Researcher: The target is a helix-turn-helix transcriptional regulator from Endozoicomonas atrinae: MITVKGNKYELDCLQVTPRQAEFIILLAEGHSQRQIAAMNGVSYQAVTARLSVVKEKLQANNAVEIVAICFAEGWMRKIQEETHG

The starting binder is an antibody Fv, with its heavy chain (HC) and light chain (LC) each numbered sequentially: VH: QVQLVQSGAEVKETGESLNISCKVSGNPDDGKYMSWVRQMPGNGLEWMGRILPSNNLINYRPSFQGHVTISADKSTSTAYLQWRSLKASDTAMYYCARSEEPDDDGDPDVYFFNIWGQGTMVTVSS VL: EIVMTQSPLTLPVTPGAPASISCRSSQSVVNDAGYNLLDWYLQKPGQSPQLLIYLASKRYSGVPDRFSGSGSGTDFTLKISRVEAEDVGVYYCMQTLFGHDFGQGTRLEIK

The predicted pose of the binder on its target:
Amino acid sequence: MITVKGNKYELDCLQVTPRQAEFIILLAEGHSQRQIAAMNGVSYQAVTARLSVVKEKLQANNAVEIVAICFAEGWMRKIQEETHG
Amino acid sequence: QVQLVQSGAEVKETGESLNISCKVSGNPDDGKYMSWVRQMPGNGLEWMGRILPSNNLINYRPSFQGHVTISADKSTSTAYLQWRSLKASDTAMYYCARSEEPDDDGDPDVYFFNIWGQGTMVTVSS
Amino acid sequence: EIVMTQSPLTLPVTPGAPASISCRSSQSVVNDAGYNLLDWYLQKPGQSPQLLIYLASKRYSGVPDRFSGSGSGTDFTLKISRVEAEDVGVYYCMQTLFGHDFGQGTRLEIK
């Protein structure tokens, strides 16, 4: 099982691919879909298409519900700090 | 055009720390992943993990999670692979590879390694 | 983790003859969009690996057309229509759906 780690959250790829998980993490970290497109060098339509697959897979009505489901199922969590400077 | 230049060969002892680097030259789009691939002597290729420097998104192969740290410095276009305590079994050639999706018509799940570094040989004596 | 099994592990070939390498995955490498997420790489002696084929069948830029890939789901094949001396090396398949898993490699040799 692959776990994708962002700056604030991490997501276990149990129901979603690692690439789908990356977009979900960026949403959870407060980025708009247009920002996600710019950050990843893809079109806005590519981001919406990729998230539509996730919506159908998770039976979510919108991107907010995708993030909510990922937390509720225990797939996503806040990253715990391990290292001291 | 785009090239990956890795740090030089390392000879270390068990228990020592190590940081090896992979620098991107030619100023590429930083929206691309950088992967680390291990090749133990006489063996095949093994993906260790990857980082997307633009978003600081990191994926590890589970067997390497907790054993190595993958990081990047956007200001120097450099990715790093770090060990806190080397083991003899860490003796291997380490490659960095640029992970890309196909162009505009590519599926977002597709990552191939089209550009590879020259490799960094790490030798860990007991 | 997806186990990628290549066959044969060593492939001696007469120059000019065709070659065929099989790769089987322990589970489907087809994504939600129907793409087969499988690559082929060549590592020539003393060199870094180089990409040959992606998406099971698409040749990467600059790869000679004597290389072709086929297959779907869990069964994939790399073919070389006429082996040349420069094709010597180890060939790896790699799945890209859930992280990356390489096959154990097929060493192509000239007999």

Where does it sit?

Modeller: Its HC loops meet the target's N-terminal stretch around Lys5, a helix bearing Arg19, Glu22 and Leu26, and nearby Met39. The LC reaches target Thr17, Pro18 and Lys57. All structures and binding changes here are computed, not measured.

Researcher: How would you describe the impact of LC F98R on binding?

Modeller: Strongly negative, by prediction. LC Phe98, in CDR-L3, rests against target Thr17 and Pro18. Arginine replaces that ring with a flexible, charged chain, but the variant has no reliable pose to explain the loss.

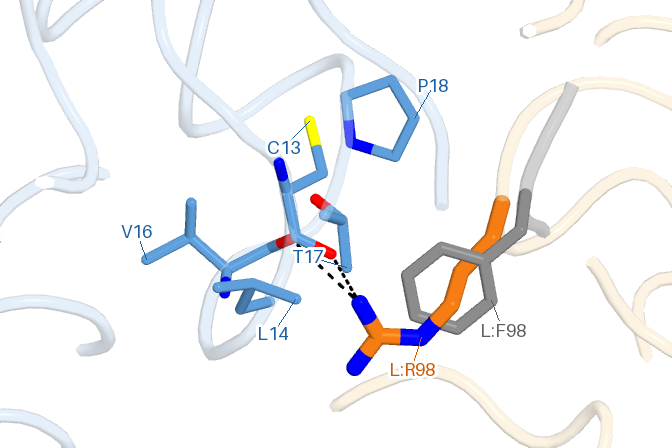
LC F98R near target Thr17 and Pro18, with the old side chain gray, the new one orange and target residues blue. Each close-up shows one of several predicted models, with close polar atoms joined by dashes; the text follows the consensus of the predictions, so the two can differ.

Researcher: Is the effect of LC D32E with LC L97S positive, negative, or null?

Modeller: Negative, as modelled. LC Asp32, in CDR-L1, hydrogen-bonds to target Gln20 and forms a salt bridge with Lys57, while LC Leu97 touches target Thr17. Longer reach or lost packing could matter, but the new pose is uncertain.

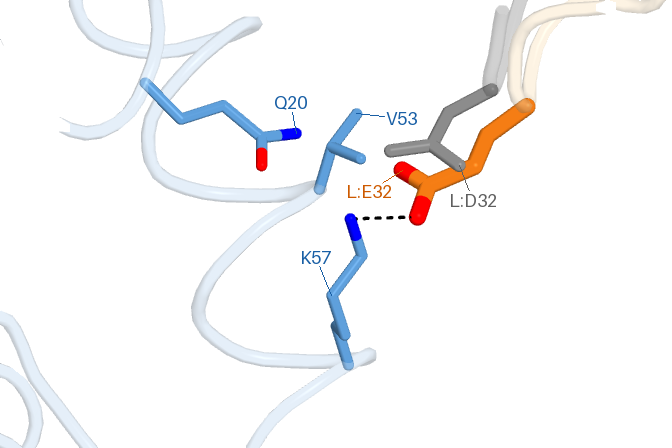
LC D32E with target Gln20, Val53 and Lys57.

Researcher: Do HC N55I and HC E101D leave binding unchanged?

Modeller: No, predicted binding drops sharply. HC Asn55, in CDR-H2, hydrogen-bonds to target Asn40, which isoleucine's side chain cannot do. HC Glu101, in CDR-H3, pairs with target Arg19 and Arg50, and aspartate may fall short. With no dependable pose, both explanations are guesses.

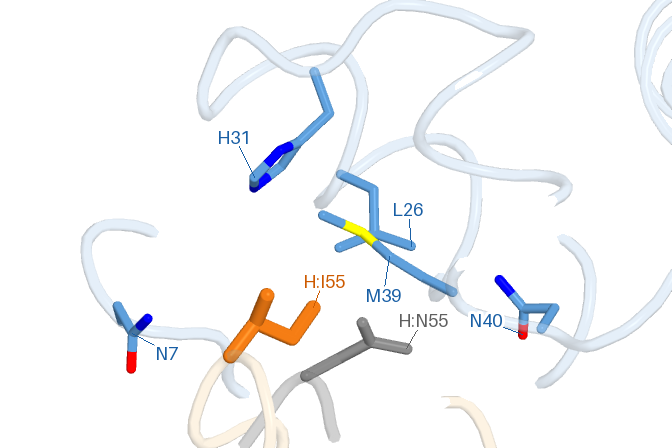
HC N55I with target Leu26, Met39 and Asn40.

Researcher: For HC N56H with HC I58M, which way does binding move?

Modeller: Neither way appreciably, the prediction says. HC His56 gives up asparagine's hydrogen bond to target Asn7, while HC Met58 keeps the backbone hydrogen bond to target Lys5. The starting design stays.

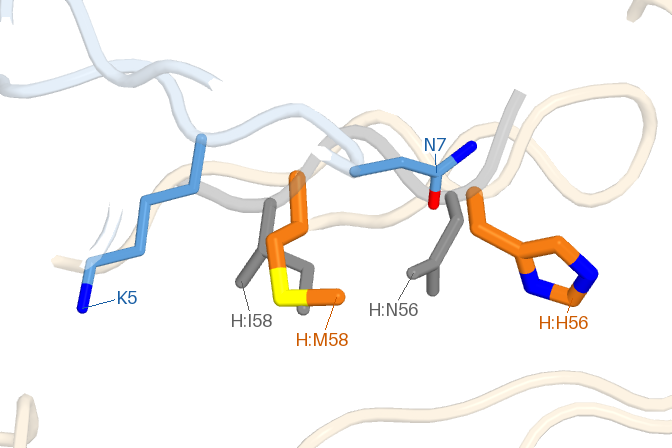
HC N56H and I58M with target Lys5 and Asn7.

Researcher: Is HC I58F a neutral change?

Modeller: No, it's predicted to be highly beneficial, and becomes the best design so far. The backbone bond to target Lys5 remains, and the ring now packs against that residue. A flat aromatic face plausibly suits lysine's long hydrocarbon stem, outweighing the lost hydrogen bond from HC Ser54 to target Met39.

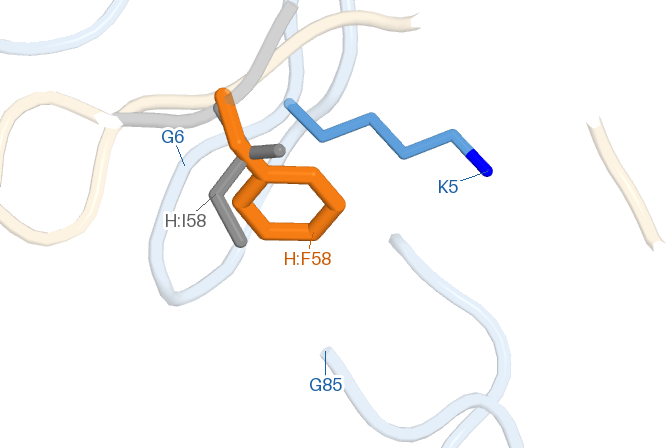
HC I58F with target Lys5 and Gly6.

Researcher: What impact does HC F58D have?

Modeller: Negative, most likely, in the model. Aspartate keeps the backbone bond but loses the packing on target Lys5, and forms no salt bridge in return. LC Phe98 also leaves target Thr17. We keep HC Phe58.

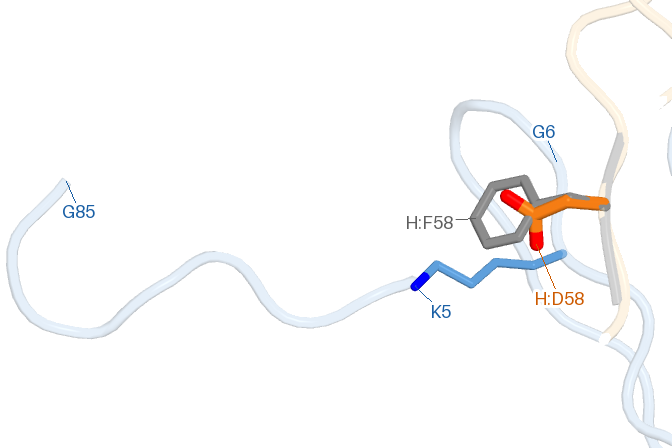
HC F58D with target Lys5 and Gly6.

Researcher: Is HC Y33M positive, negative, or null?

Modeller: Positive, by prediction, so it carries forward. HC Tyr33, in CDR-H1, lies against target Arg19 and Glu22 and hydrogen-bonds to the latter. Methionine keeps only the Arg19 packing. A slimmer side chain may fit more comfortably, but the contacts don't explain the gain.

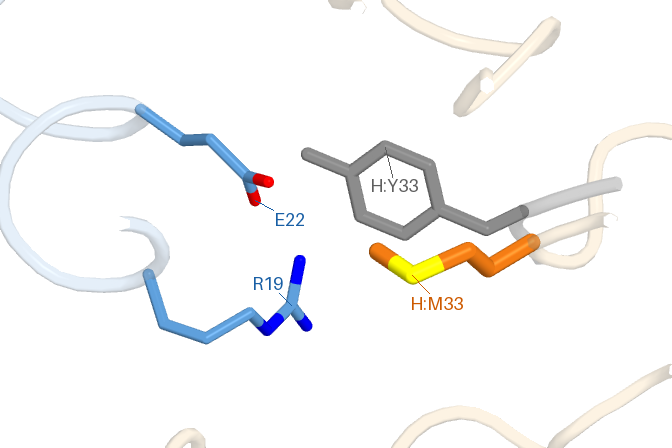
HC Y33M with target Arg19 and Glu22.

Researcher: Does HC Y111K leave binding unchanged?

Modeller: No, computed binding goes down. Both side chains pack on target Arg19 from CDR-H3, but lysine brings a positive charge toward another, where an aromatic ring is probably more welcome. HC Tyr111 stays.

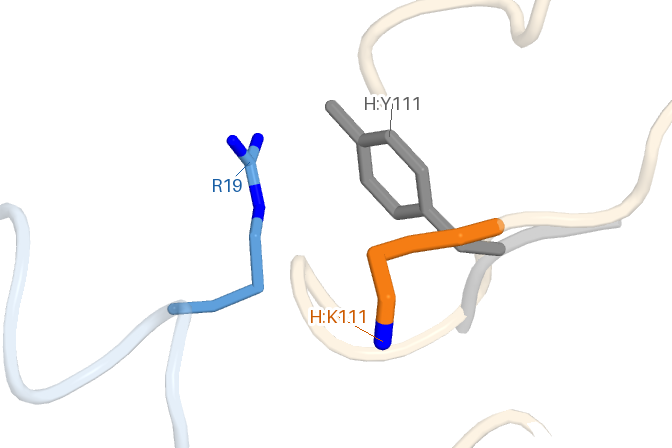
HC Y111K with target Arg19.

Researcher: Which direction does HC F58I with HC D105G take?

Modeller: Steeply downward: predicted binding deteriorates. HC Ile58 loses the packing on target Lys5, and the bond from HC Asn55 to target Asn40 disappears. HC position 105 has no lasting contact before or after. This pair alone can't apportion the loss.

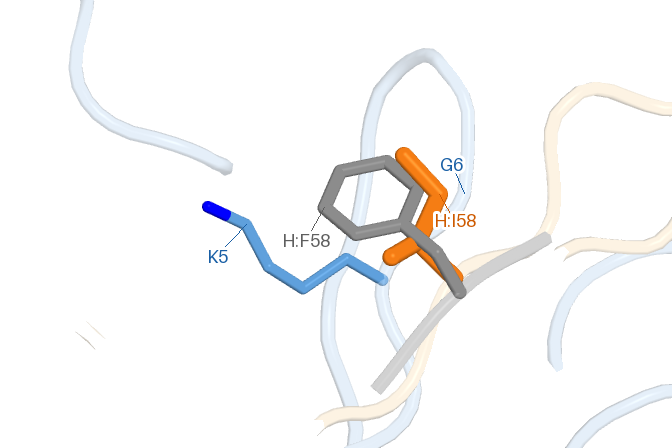
HC F58I with target Lys5 and Gly6.

Researcher: Is HC F58I by itself neutral?

Modeller: No, it's modelled as strongly detrimental, so it could account for the previous trial's drop. The Lys5 packing and Asn40 bond go again. Regaining bonds from HC Ser54 to target Met39 and HC Glu101 to target Arg50 doesn't compensate.

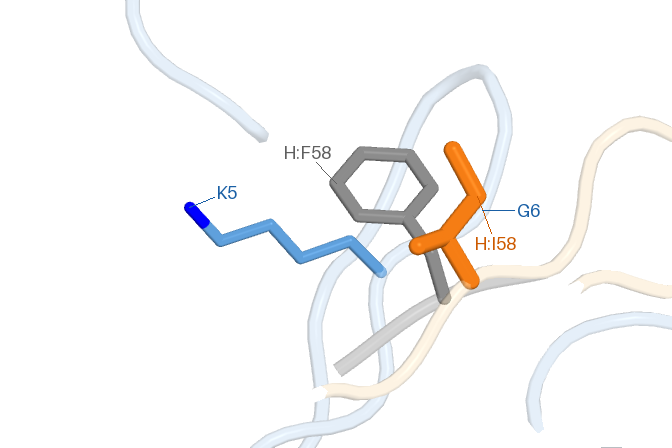
HC F58I alone, with target Lys5 and Gly6.

Researcher: How would you describe HC N56S with LC D32A?

Modeller: Very negative for predicted binding. HC Ser56 loses the bond to target Asn7, and LC Ala32 loses those to target Gln20 and Lys57. CDR-H3 backbone bonds to target Arg19 and Arg50 also go. The Asn7 bond seemed dispensable earlier, so I suspect the alanine, though it isn't tested alone.

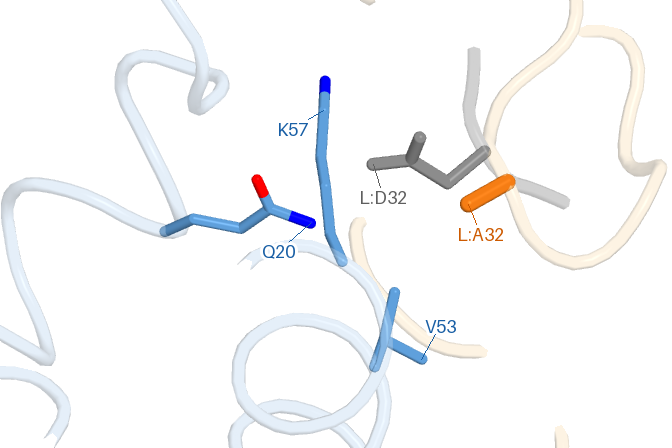
LC D32A with target Gln20, Val53 and Lys57.

Researcher: Is HC N55Y with LC G99M positive, negative, or null?

Modeller: Strongly negative, as computed. HC Tyr55 trades the target Asn40 bond for bonds to Glu29 and His31, and LC Met99 packs on target Ile2, which glycine only grazed. But the binder shifts, losing those same CDR-H3 backbone bonds. Added bulk at either position may displace it.

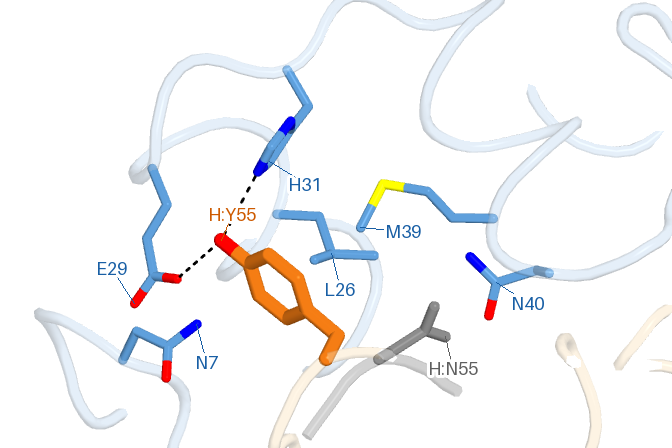
HC N55Y with target Leu26, Glu29, His31 and Asn40.

Researcher: Do HC M33H and HC N55G leave binding unchanged?

Modeller: No, predicted binding goes up, and both join the best design so far. HC His33 keeps the target Arg19 packing and restores the hydrogen bond to Glu22, with a smaller ring than tyrosine's. HC Gly55 gives up the target Asn40 bond and most contact with Leu26 and Met39, while HC Ser54 settles against Met39 and bonds to its backbone. Either substitution could be responsible.

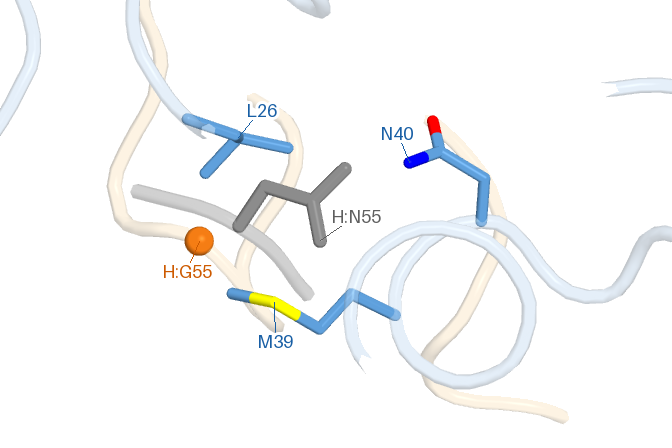
HC N55G with target Leu26, Met39 and Asn40.

Researcher: For HC D105G with HC D107Y, what is the direction?

Modeller: Upward: modelled binding improves, and both are kept. HC Asp105 only brushes target Ser43 and Ala46, and glycine makes no lasting contact. HC position 107 skims target Arg50 either way. Removing two charges from an acidic CDR-H3 might ease repulsion within the loop, but the contacts offer no explanation.

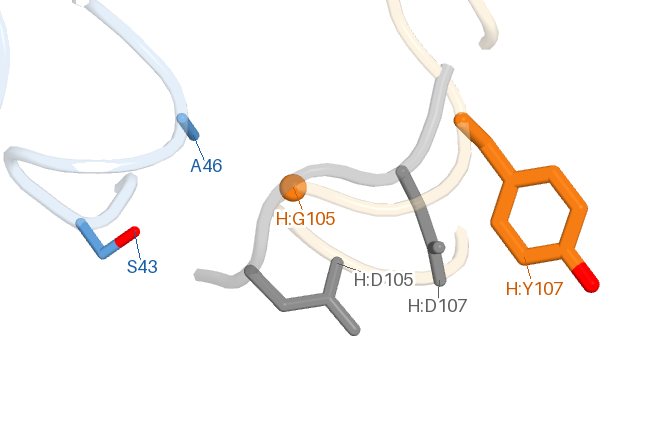
HC D105G and D107Y with target Ser43 and Ala46.

Researcher: Is HC S54A with LC F98R neutral?

Modeller: Yes, roughly neutral in the prediction, so neither is adopted. HC Ala54 still packs on target Met39 but loses the hydrogen bond. LC Arg98 gives up the ring's packing on target Thr17 and Pro18 and approaches the like-charged Lys57.

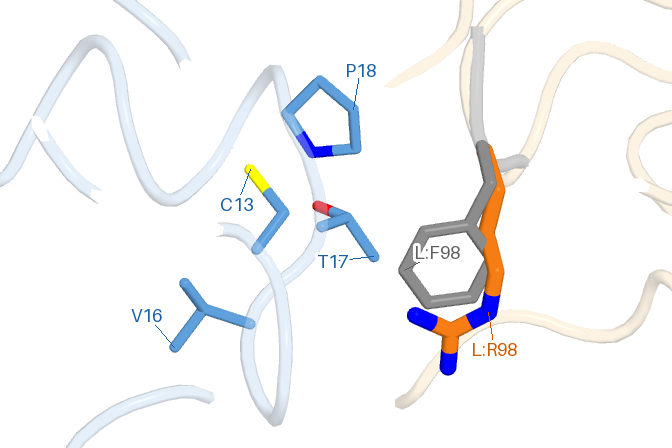
LC F98R with target Thr17 and Pro18.

Researcher: And the impact of LC F98R alone on the best design so far?

Modeller: Negligible, the model suggests. Arginine packs on target Pro18 and hydrogen-bonds to the backbone of Cys13, Gln15 and Val16, perhaps offsetting its closeness to Lys57. The same substitution fares badly in the starting design, so its effect seems to depend on the rest of the interface. LC Phe98 stays.

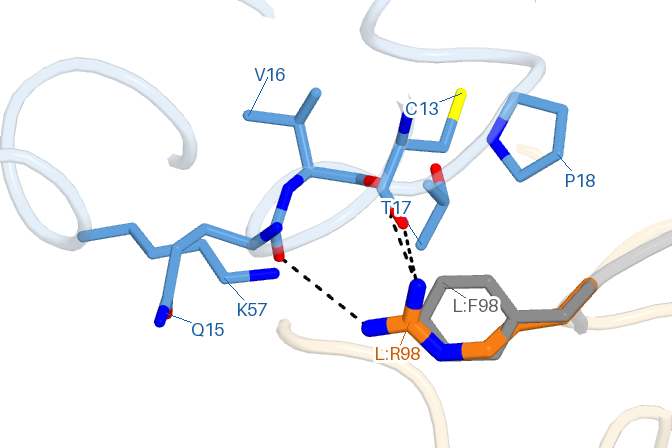
LC F98R with target Cys13, Gln15, Val16, Pro18 and Lys57.

Researcher: Which design is best overall?

Modeller: The one carrying HC Y33H, N55G, I58F, D105G and D107Y, with the LC unchanged. It has a confidently modelled interface and is predicted to bind far better than the start: VH: QVQLVQSGAEVKETGESLNISCKVSGNPDDGKHMSWVRQMPGNGLEWMGRILPSGNLFNYRPSFQGHVTISADKSTSTAYLQWRSLKASDTAMYYCARSEEPDDGGYPDVYFFNIWGQGTMVTVSS VL: EIVMTQSPLTLPVTPGAPASISCRSSQSVVNDAGYNLLDWYLQKPGQSPQLLIYLASKRYSGVPDRFSGSGSGTDFTLKISRVEAEDVGVYYCMQTLFGHDFGQGTRLEIK

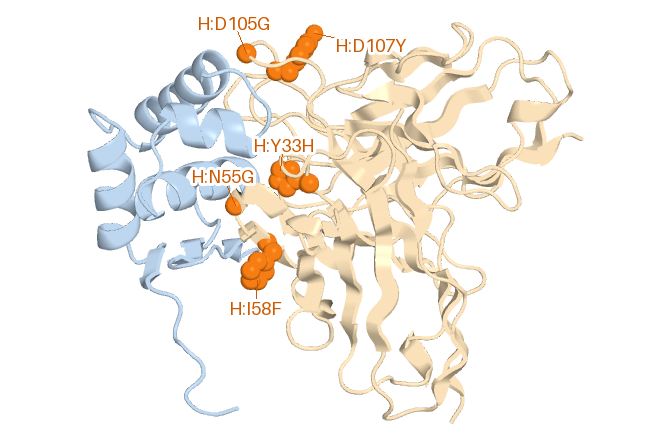
The final complex, with the target pale blue, the binder pale orange and side chains that differ from the start as orange spheres.

Researcher: What does this target want from a binder?

Modeller: Most clearly, the predictions favor phenylalanine at HC 58, packing on target Lys5 beside a backbone hydrogen bond. Around target Arg19 and Glu22, they favor tyrosine at HC 111 and histidine or methionine at HC 33. The best model also pairs opposite charges: HC Arg50 with target Glu22, HC Glu101 with target Arg19 and Arg50, and LC Asp32 with target Lys57. Nonpolar packing comes from HC Trp47 on target Ile2, HC Leu57 on target Ile25 and Leu26, and LC Phe98 on target Pro18.

Glycine at HC 55 and uncharged residues at HC 105 and 107 are favored too, though only tested in pairs. The predictions argue against isoleucine or aspartate at HC 58 and lysine at HC 111 and, more tentatively, against bulk at HC 55 or altering HC Glu101 or LC Asp32.